The surface we are looking at is largely helical, bordered by loops and a short piece of strand. It belongs to a nucleotidyltransferase domain-containing protein from Bacillota, and the binder covering it is an antibody Fv. All structures and binding effects here come from computer modelling, not experiment.

Target sequence: MQANLSEARNNLKNKLLANACVVISEIQKANLNNLLEIGLFGSLACNTFTCNSDADIYLVFDESIPDRTVKGMLRSIAEENNCDIVFINSSSLYKDNPDLLAAEILKNRIILWRKC

Starting antibody: VH: QVQLQQSDAELVKPGASVKISCKASGYTFTSYGMHWAKQKPEQGLEWIGYIEPGSGGTKYNEKFKGKATLTADKSSSTAYMQLNSLTSEDSAVYFCKRRKGSHWGQGTTLTVSS VL: DIQMTQSPASLSVSVGETVTITCRASENVYAQLAWYQQKQGKSPQLLVYAASVLADGVPSRFSGSGSGTQYSLKINSLQSEDFGSYYCQHKYGIPRTFGGGTRLEIK

Structure prediction before any mutation:
Amino acid sequence: MQANLSEARNNLKNKLLANACVVISEIQKANLNNLLEIGLFGSLACNTFTCNSDADIYLVFDESIPDRTVKGMLRSIAEENNCDIVFINSSSLYKDNPDLLAAEILKNRIILWRKC
Amino acid sequence: QVQLQQSDAELVKPGASVKISCKASGYTFTSYGMHWAKQKPEQGLEWIGYIEPGSGGTKYNEKFKGKATLTADKSSSTAYMQLNSLTSEDSAVYFCKRRKGSHWGQGTTLTVSS
Amino acid sequence: DIQMTQSPASLSVSVGETVTITCRASENVYAQLAWYQQKQGKSPQLLVYAASVLADGVPSRFSGSGSGTQYSLKINSLQSEDFGSYYCQHKYGIPRTFGGGTRLEIK
């Protein structure tokens, strides 16, 4: 019983990660010029996910986030692959008193890609 | 492998109610919302609404409020759509579809005949 | 509600030809648009999402394009298995409206 529950949770975690990997691959194909960082946050990154959780992906941009057409495309990619996606610029993420989104990202983020 | 198995075709009289089922397998039922759509012969598809099986939360197209009621049974991994006060305009094929990915049920044909 | 106007309503073409189906939204849907193929008696199958991304297992002869209110599905070198109905759907808001469909028939 306990081994089966632990195995089921690990399988869910791996599926959430695989979904995120597909989305990240599609984002990289878009070759977004101002993209600085891609990572995971939220319940998957904090290991608090449930059966109702999606993988939460964040994208960090230099200066400004993309226009609504680019964001709409990226949101559609995320939805079709069972992920949620958010956008933030680097100044908002790294300011001394971060807003709620920045604070949630910084809490336990997992950086998967960063521009060198 | 994700499968959505819908209940068999129904032939019903006007004024009756029907409950169409959509049994999910191959994934964690409560992890993904379930959408419902209507397709009349030689007409397009209409979105009815969706349900989040974990919470029971629903959202409806205003056109179908009062007509359709969406529920889910977590123990049987089955989503349900009840259609009330049936008329000939309700004769259609009804599909369930998982919120994410491209996973549709096979469709349930409803015929409302006097 | 966002209206999706799909054209043509039907199209008769030969194997090997190139087909373009269009979908116009009454307002910007920001590339949150999908294309489905439906064979008679079957459920719809996803071809394209996010306006231009092919779904897994979809042949490369299918492609989607567009932005704003104008979107297209193109089928190069049409095959006999491609006949059927095609639908667009926006996923920008609620309700998630479908286009009226295009019936693709083999000449």
């Amino acid at each position: 019983m306990q081994a089966n529950l632990s195995e089921a949770r690990n399988n869910l975690k791996n599926k959430l990660l695989a979904n995120a990997c597909v989305v990240i691959s599609e984002i990289q194909k878009a070759n977004l010029n101002n993209l600085l960082e891609i990572g995971l946050f939220g319940s998957l990154a904090c290991n608090t996910f449930t059966c109702n959780s999606d993988a939460d992906i964040y994208l960090v941009f230099d200066e400004s986030i993309p226009d609504r057409t680019v964001k709409g495309m990226l949101r559609s990619i995320a939805e079709e692959n069972n992920c949620d996606i958010v956008f933030i610029n680097s100044s908002s993420l790294y300011k001394d008193n971060p807003d709620l989104l920045a604070a949630e990202i910084l809490k336990n983020r997992i950086i998967l890609w960063r521009k060198c | 492998q994700v499968q959505l198995q819908q209940s068999d075709a129904e032939l019903v009289k006007p004024g009756a109610s029907v409950k169409i089922s959509c049994k999910a397998s191959g994934y964690t039922f409560t992890s993904y919302g379930m959408h419902w759509a209507k397709q009349k012969p030689e007409q397009g598809l209409e979105w009815i609404g969706y349900i989040e099986p974990g919470s029971g939360g629903t959202k409806y197209n205003e056109k179908f409020k009062g007509k359709a009621t969406l529920t889910a049974d977590k123990s049987s991994s089955t989503a349900y759509m009840q259609l009330n006060s049936l008329t000939s305009e309700d004769s259609a094929v009804y599909f369930c579809k998982r919120r994410k990915g491209s996973h549709w049920g096979q469709g349930t044909t409803l015929t409302v005949s006097s | 509600d966002i209206q999706m106007t799909q054209s043509p309503a039907s199209l008769s073409v030969s194997v090997g030809e190139t087909v373009t189906i269009t979908c116009r939204a009454s307002e910007n849907v920001y590339a949150q648009l999908a294309w489905y193929q439906q064979k008679q008696g079957k459920s719809p199958q996803l071809l394209v999402y996010a306006a231009s991304v092919l779904a897994d297992g979809v042949p490369s002869r299918f492609s989607g394009s567009g932005s704003g209110t104008q979107y297209s599905l193109k089928i190069n070198s049409l095959q006999s298995e491609d006949f059927g109905s095609y639908y667009c759907q926006h996923k920008y808001g609620i309700p998630r409206t479908f286009g009226g469909g295009t019936r693709l028939e083999i000449k």

Numbering runs sequentially along each chain. Antibody residues are marked heavy-chain or light-chain; unmarked contact partners belong to the target. Each step is compared with the baseline, the best design so far.

## Step 1: Light-chain 53

We begin with light-chain Val53Ile, in CDR-L2, where valine rests against the target's Ile77. The mutation is predicted to weaken binding. Isoleucine keeps that contact, so the contacts do not explain the loss.

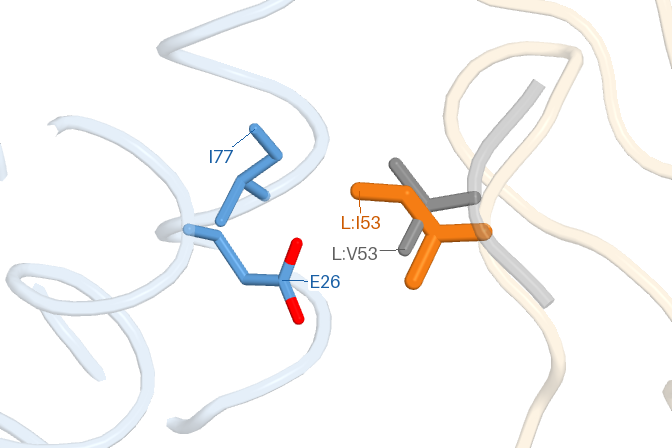
Light-chain Val53Ile near target Glu26 and Ile77, with the old side chain gray, the new one orange and target residues blue. Each close-up shows one of several predicted models, with close polar atoms joined by dashes; the text follows the consensus of the predictions, so the two can differ.

## Step 2: Heavy-chain 101

Heavy-chain Gly101Asn replaces a CDR-H3 glycine that grazes Glu80 and Asn82. It scores level with the baseline. A backbone hydrogen bond to Glu80 appears, and light-chain Ala50 reaches Ile77, without evident benefit.

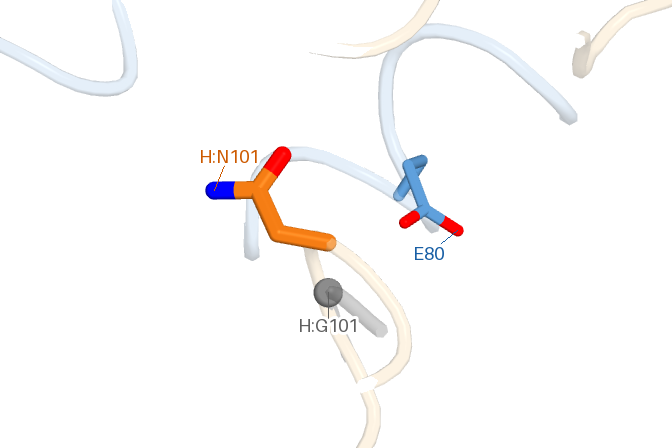
Heavy-chain Gly101Asn beside target Glu80.

## Step 3: Two glycines

Now heavy-chain Gly101His joins heavy-chain Gly54His, whose CDR-H2 glycine brushes Asn52. Predicted binding is essentially unchanged. The first histidine reproduces the contacts of step 2, and the second leans on Asn52. Extra contacts need not add up to a gain, and we keep both glycines.

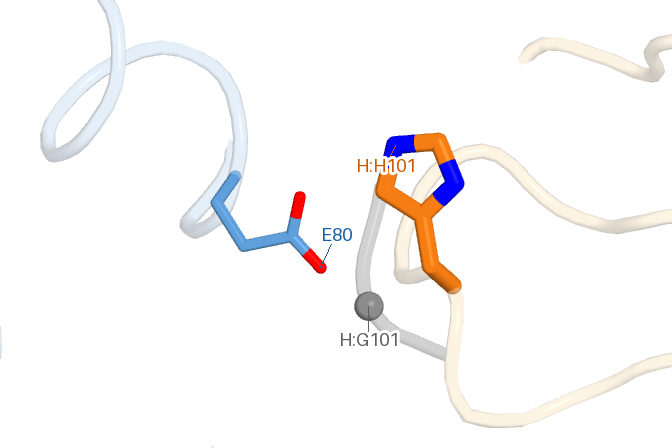
Heavy-chain Gly101His beside target Glu80, with the old binder laid onto the new pose.

## Step 4: Heavy-chain 98

Heavy-chain Arg98Ile changes a CDR-H3 arginine that only skims Asn82. The modelled interaction gets much weaker, with no reliable pose. So slight a contact hardly explains this; perhaps arginine supports the loop's shape or complements the acidic surface nearby.

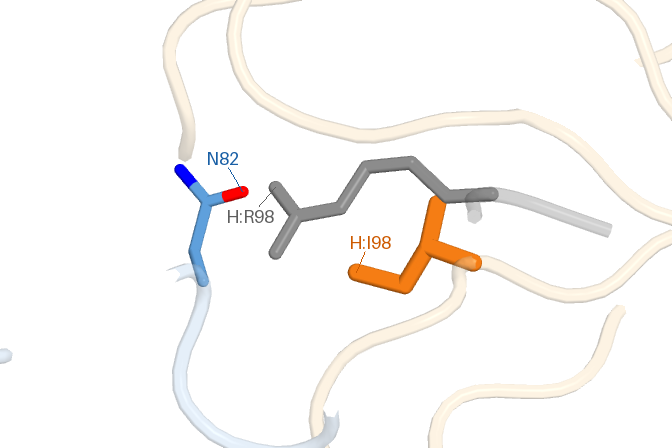
Heavy-chain Arg98Ile near target Asn82.

## Step 5: Light-chain 30

Next comes light-chain Tyr30Gln. This CDR-L1 tyrosine hydrogen-bonds to Arg68, lies against Arg68 and Thr69, and shares a backbone hydrogen bond with Met73. The variant scores far below the baseline and cannot be placed confidently. Glutamine probably cannot replace the ring's broad packing surface.

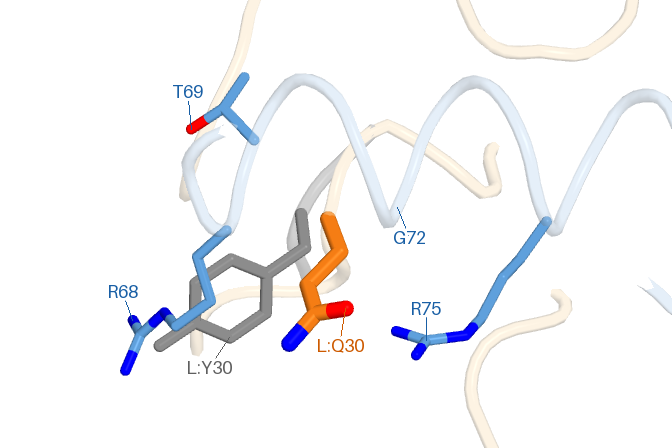
Light-chain Tyr30Gln among target Arg68, Thr69, Gly72 and Arg75.

## Step 6: Heavy-chain 31

Heavy-chain Ser31Asn alters a CDR-H1 serine in faint contact with Leu12, Cys51 and Asn52. The modelled interaction holds steady. Asparagine just brushes Cys51, suggesting that neither side chain contributes much here.

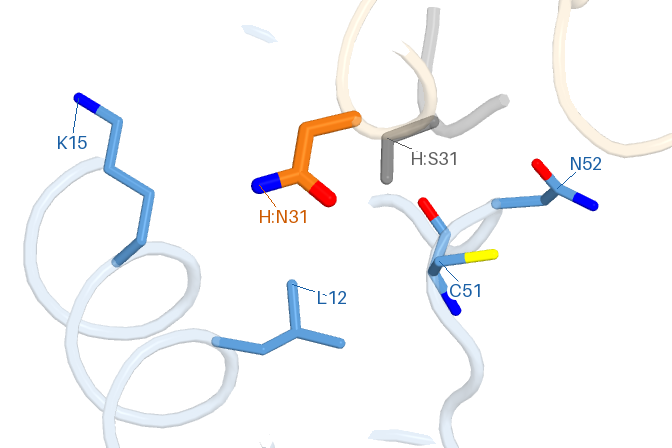
Heavy-chain Ser31Asn near target Leu12, Lys15, Cys51 and Asn52.

## Step 7: CDR-H3 and CDR-L2

We pair heavy-chain Arg99Lys with light-chain Ala50Gln. The arginine grazes Asp54 and Glu79, while the alanine sits against Met73 and Ser76. Together they are predicted to weaken binding sharply, leaving the pose uncertain. Glutamine may crowd the helix, though we cannot separate the two mutations.

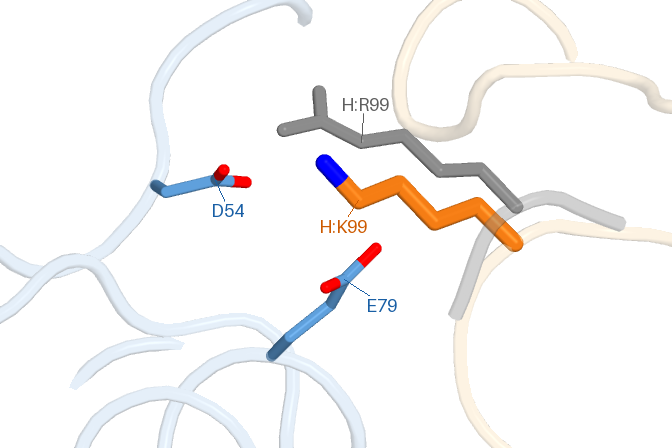
Heavy-chain Arg99Lys near target Asp54 and Glu79, with the variant laid onto the earlier pose.

## Step 8: CDR-H3 and the framework

Heavy-chain Arg98Lys, at the fringe of Asn82, comes with light-chain Tyr49His. That framework tyrosine covers Ile77 and Glu80 and hydrogen-bonds to Asn81. The pair scores below the baseline, without a dependable pose. Histidine's smaller ring may fail to span those partners, but the lysine could also be responsible.

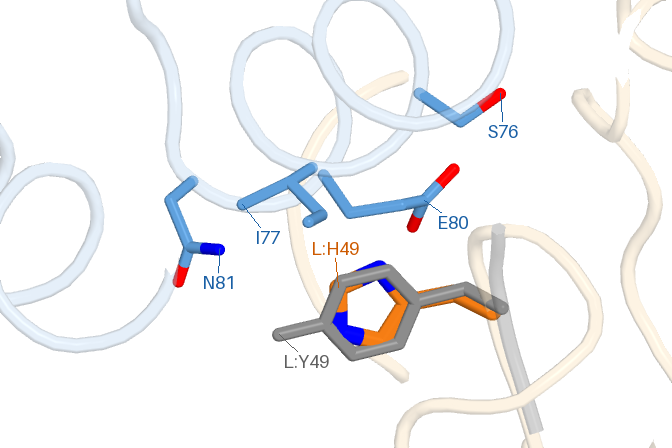
Light-chain Tyr49His near target Ser76, Ile77, Glu80 and Asn81, with the variant laid onto the earlier pose.

## Step 9: Heavy-chain 32 and 99

Heavy-chain Tyr32Lys replaces a CDR-H1 ring resting on Asn82, and heavy-chain Arg99His replaces the arginine skimming Asp54 and Glu79. The modelled interaction gets stronger, and this becomes our baseline.

The lysine forms a salt bridge with Asp54, while the histidine only brushes Glu79. Heavy-chain Thr28 and Gly101 gain hydrogen bonds to the backbones of Cys51 and Glu79, respectively, and light-chain Ala50 meets Ile77. Better placement of positive charge is a plausible reason, although the credit belongs to the pair.

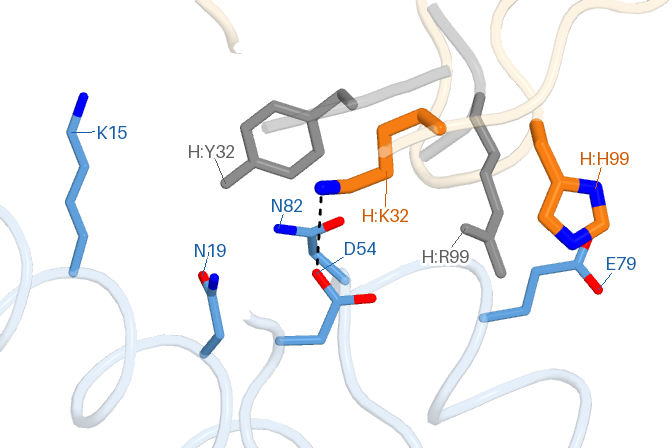
Heavy-chain Tyr32Lys and Arg99His with target Lys15, Asn19, Asp54, Glu79 and Asn82.

## Step 10: Position 32 in both chains

Heavy-chain Lys32Tyr reverts the lysine bridging to Asp54, and light-chain Gln32Arg replaces a CDR-L1 glutamine lying against Gly72. The result scores far below the baseline, and no trustworthy pose emerges. Both the missing bridge and a bulky cation near the target's Arg75 could contribute.

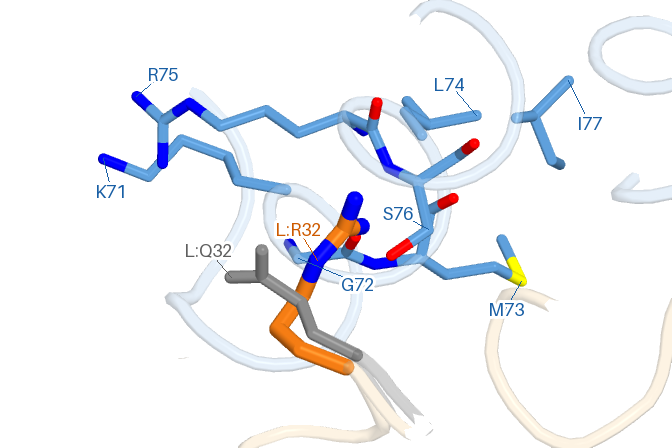
Light-chain Gln32Arg beside target Lys71 through Ile77, with the variant laid onto the earlier pose.

## Step 11: CDR-H3 and CDR-L1

Heavy-chain Gly101Thr changes the glycine whose backbone bonds to Glu79; light-chain Tyr30Glu changes the tyrosine on Arg68 and Thr69. This combination is predicted to weaken binding.

Glutamate keeps both packing partners, forms a salt bridge with Arg68 and makes a backbone bond with Met73. Heavy-chain Lys32 also gains a hydrogen bond to Asn82. However, threonine only grazes Glu80, and the bonds to the Glu79 and Cys51 backbones disappear. Those losses, or the missing ring, may outweigh the gains.

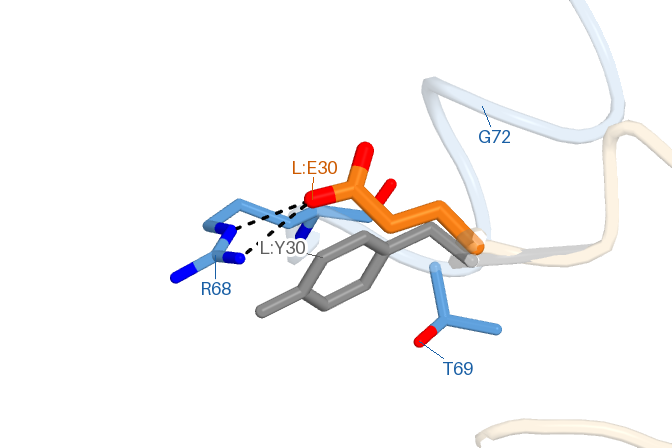
Light-chain Tyr30Glu with target Arg68, Thr69 and Gly72.

## Step 12: Light-chain 32

Light-chain Gln32Lys, on its own, replaces the glutamine against Gly72. The modelled interaction becomes far weaker, and the pose is unresolved. In this baseline, added positive charge may be poorly accommodated near the target's Lys71 and Arg75.

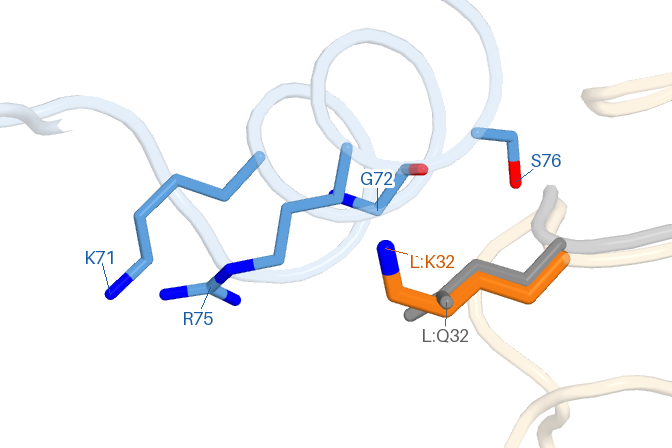
Light-chain Gln32Lys near target Lys71, Gly72, Arg75 and Ser76, with the variant laid onto the earlier pose.

## Step 13: Light-chain 49 and 53

Light-chain Tyr49Ser removes the ring contacting Ile77, Glu80 and Asn81. Light-chain Val53Phe enlarges a residue now touching Glu26 and Ile77. The pair falls far below the baseline, with no convincing pose. Serine may leave a gap, phenylalanine may crowd its neighbours, or both.

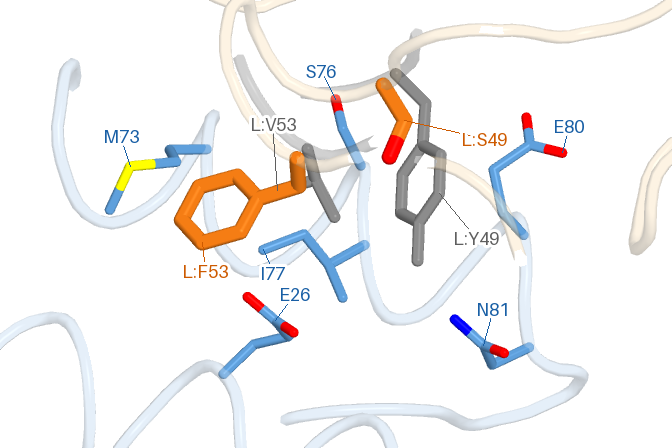
Light-chain Tyr49Ser and Val53Phe with target Glu26, Met73, Ser76, Ile77, Glu80 and Asn81.

## Step 14: Heavy-chain 98 and light-chain 30

Heavy-chain Arg98Lys returns, beside Asn82, now with light-chain Tyr30Ser at the Arg68 and Thr69 contact. Predicted binding weakens.

Lysine hydrogen-bonds to Asn82. Serine keeps its hydrogen bond and packing with Arg68 and makes a backbone bond with Met73, while light-chain Tyr92 settles against Arg68. But the Thr69 packing goes, as does heavy-chain Thr28's bond to Cys51. Polar contacts may again be poor compensation for the ring, though neither mutation is isolated.

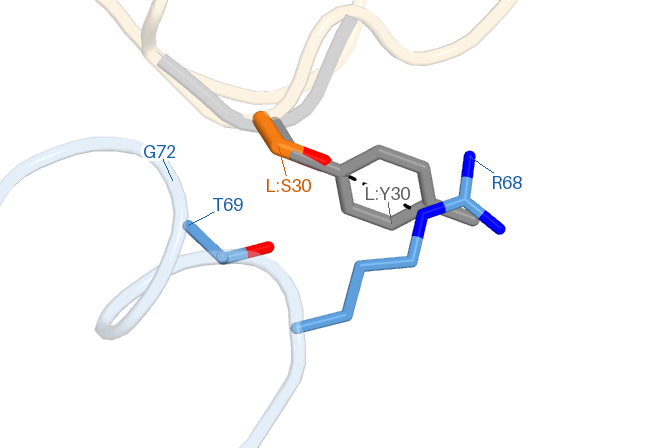
Light-chain Tyr30Ser with target Arg68, Thr69 and Gly72.

## Step 15: Light-chain 31

Light-chain Ala31Leu enlarges a CDR-L1 residue that rests on Met73. It is predicted to strengthen binding, and we carry it forward. Leucine reaches Thr69 as well as Met73, probably burying more nonpolar surface along the helix.

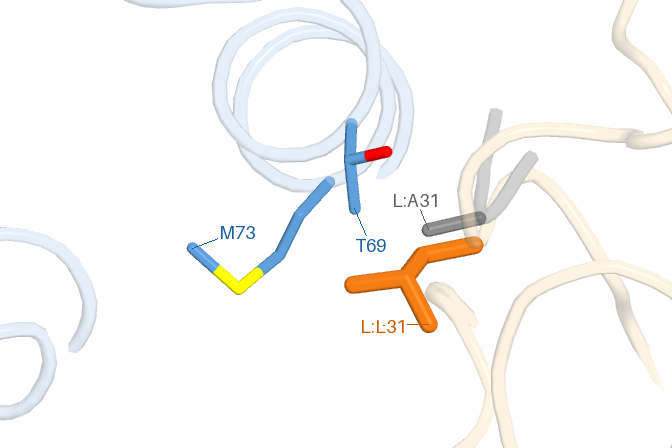
Light-chain Ala31Leu against target Thr69 and Met73.

## Step 16: Light-chain 53 and 92

We revisit light-chain Val53Ile, against Glu26 and Ile77, alongside light-chain Tyr92Glu, whose CDR-L3 tyrosine hydrogen-bonds to Arg68. The pair scores above the baseline and replaces it.

Glutamate forms a salt bridge with Arg68, and isoleucine keeps valine's partners. Heavy-chain His99 now packs against Glu79, while light-chain Tyr30 loses its hydrogen bond to Arg68. The charge pairing looks the likelier cause, since isoleucine alone scored lower in step 1, but that was a different baseline.

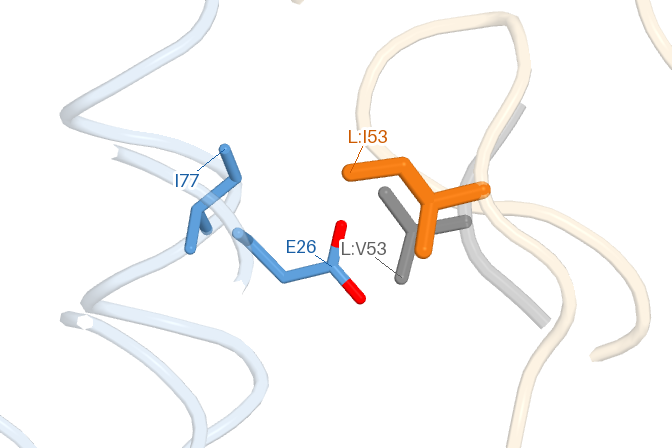
Light-chain Val53Ile against target Glu26 and Ile77.

## Step 17: Light-chain 32 and 94

Light-chain Gln32Lys, facing Gly72, is combined with light-chain Ile94Phe, at a CDR-L3 position with no persistent target contact. The pair scores about the same, so the baseline stays.

Lysine packs against Gly72, phenylalanine finds no steady partner, and heavy-chain His99 loses its packing on Glu79. Compare step 12: the lysine's cost evidently depends on context. Perhaps light-chain Glu92 now offsets its charge, though the contacts do not settle this.

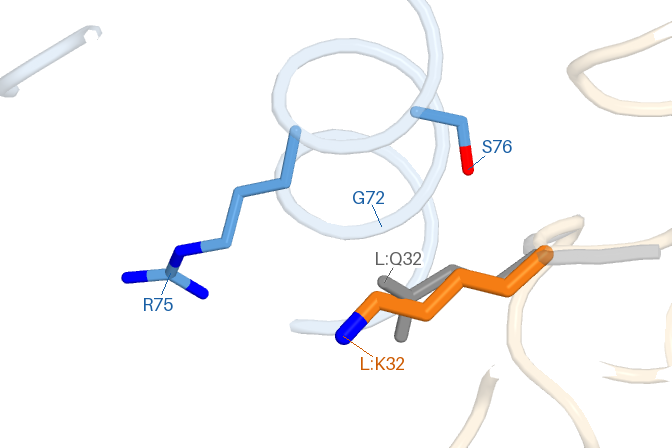
Light-chain Gln32Lys near target Gly72, Arg75 and Ser76.

## What this target wants

The best design comes from step 16, carrying heavy-chain Tyr32Lys and Arg99His with light-chain Ala31Leu, Val53Ile and Tyr92Glu. It scores far above the start, with a confidently modelled interface.

Final antibody: VH: QVQLQQSDAELVKPGASVKISCKASGYTFTSKGMHWAKQKPEQGLEWIGYIEPGSGGTKYNEKFKGKATLTADKSSSTAYMQLNSLTSEDSAVYFCKRHKGSHWGQGTTLTVSS VL: DIQMTQSPASLSVSVGETVTITCRASENVYLQLAWYQQKQGKSPQLLVYAASILADGVPSRFSGSGSGTQYSLKINSLQSEDFGSYYCQHKEGIPRTFGGGTRLEIK

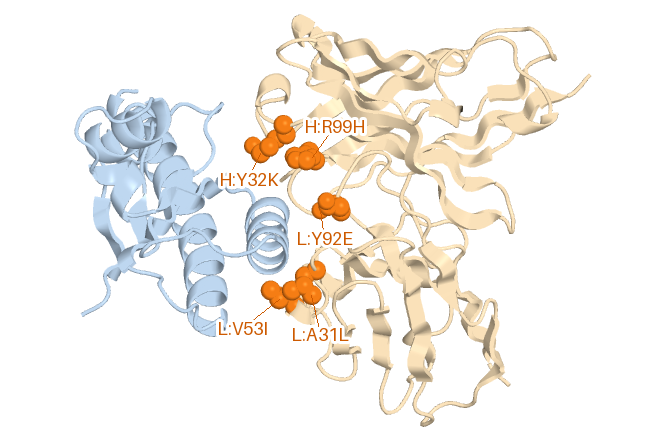
The final complex, with the target pale blue, the binder pale orange and side chains that differ from the start as orange spheres.

The predictions favor charges matched to each part of the surface. Heavy-chain Lys32 meets Asp54, and heavy-chain Lys100 bridges Asp54 and Asp84. Light-chain Lys91 pairs with Glu79 and Glu80, and light-chain Arg96 with Glu79, although these two and heavy-chain Lys100 were never varied. The target's Arg68 suits an acidic partner at light-chain 92.

Along the helix, they favor fitted packing: light-chain Tyr30 on Arg68 and Thr69, light-chain Leu31 on Thr69 and Met73, and light-chain Tyr49 across Ile77, Glu80 and Asn81, with an aliphatic residue at light-chain 53.

They argue against replacing either tyrosine or heavy-chain Arg98, since every variant doing so scores lower, though most carry a second mutation. Positive charge at light-chain 32 is risky, and a larger residue at heavy-chain 101 brings no predicted gain.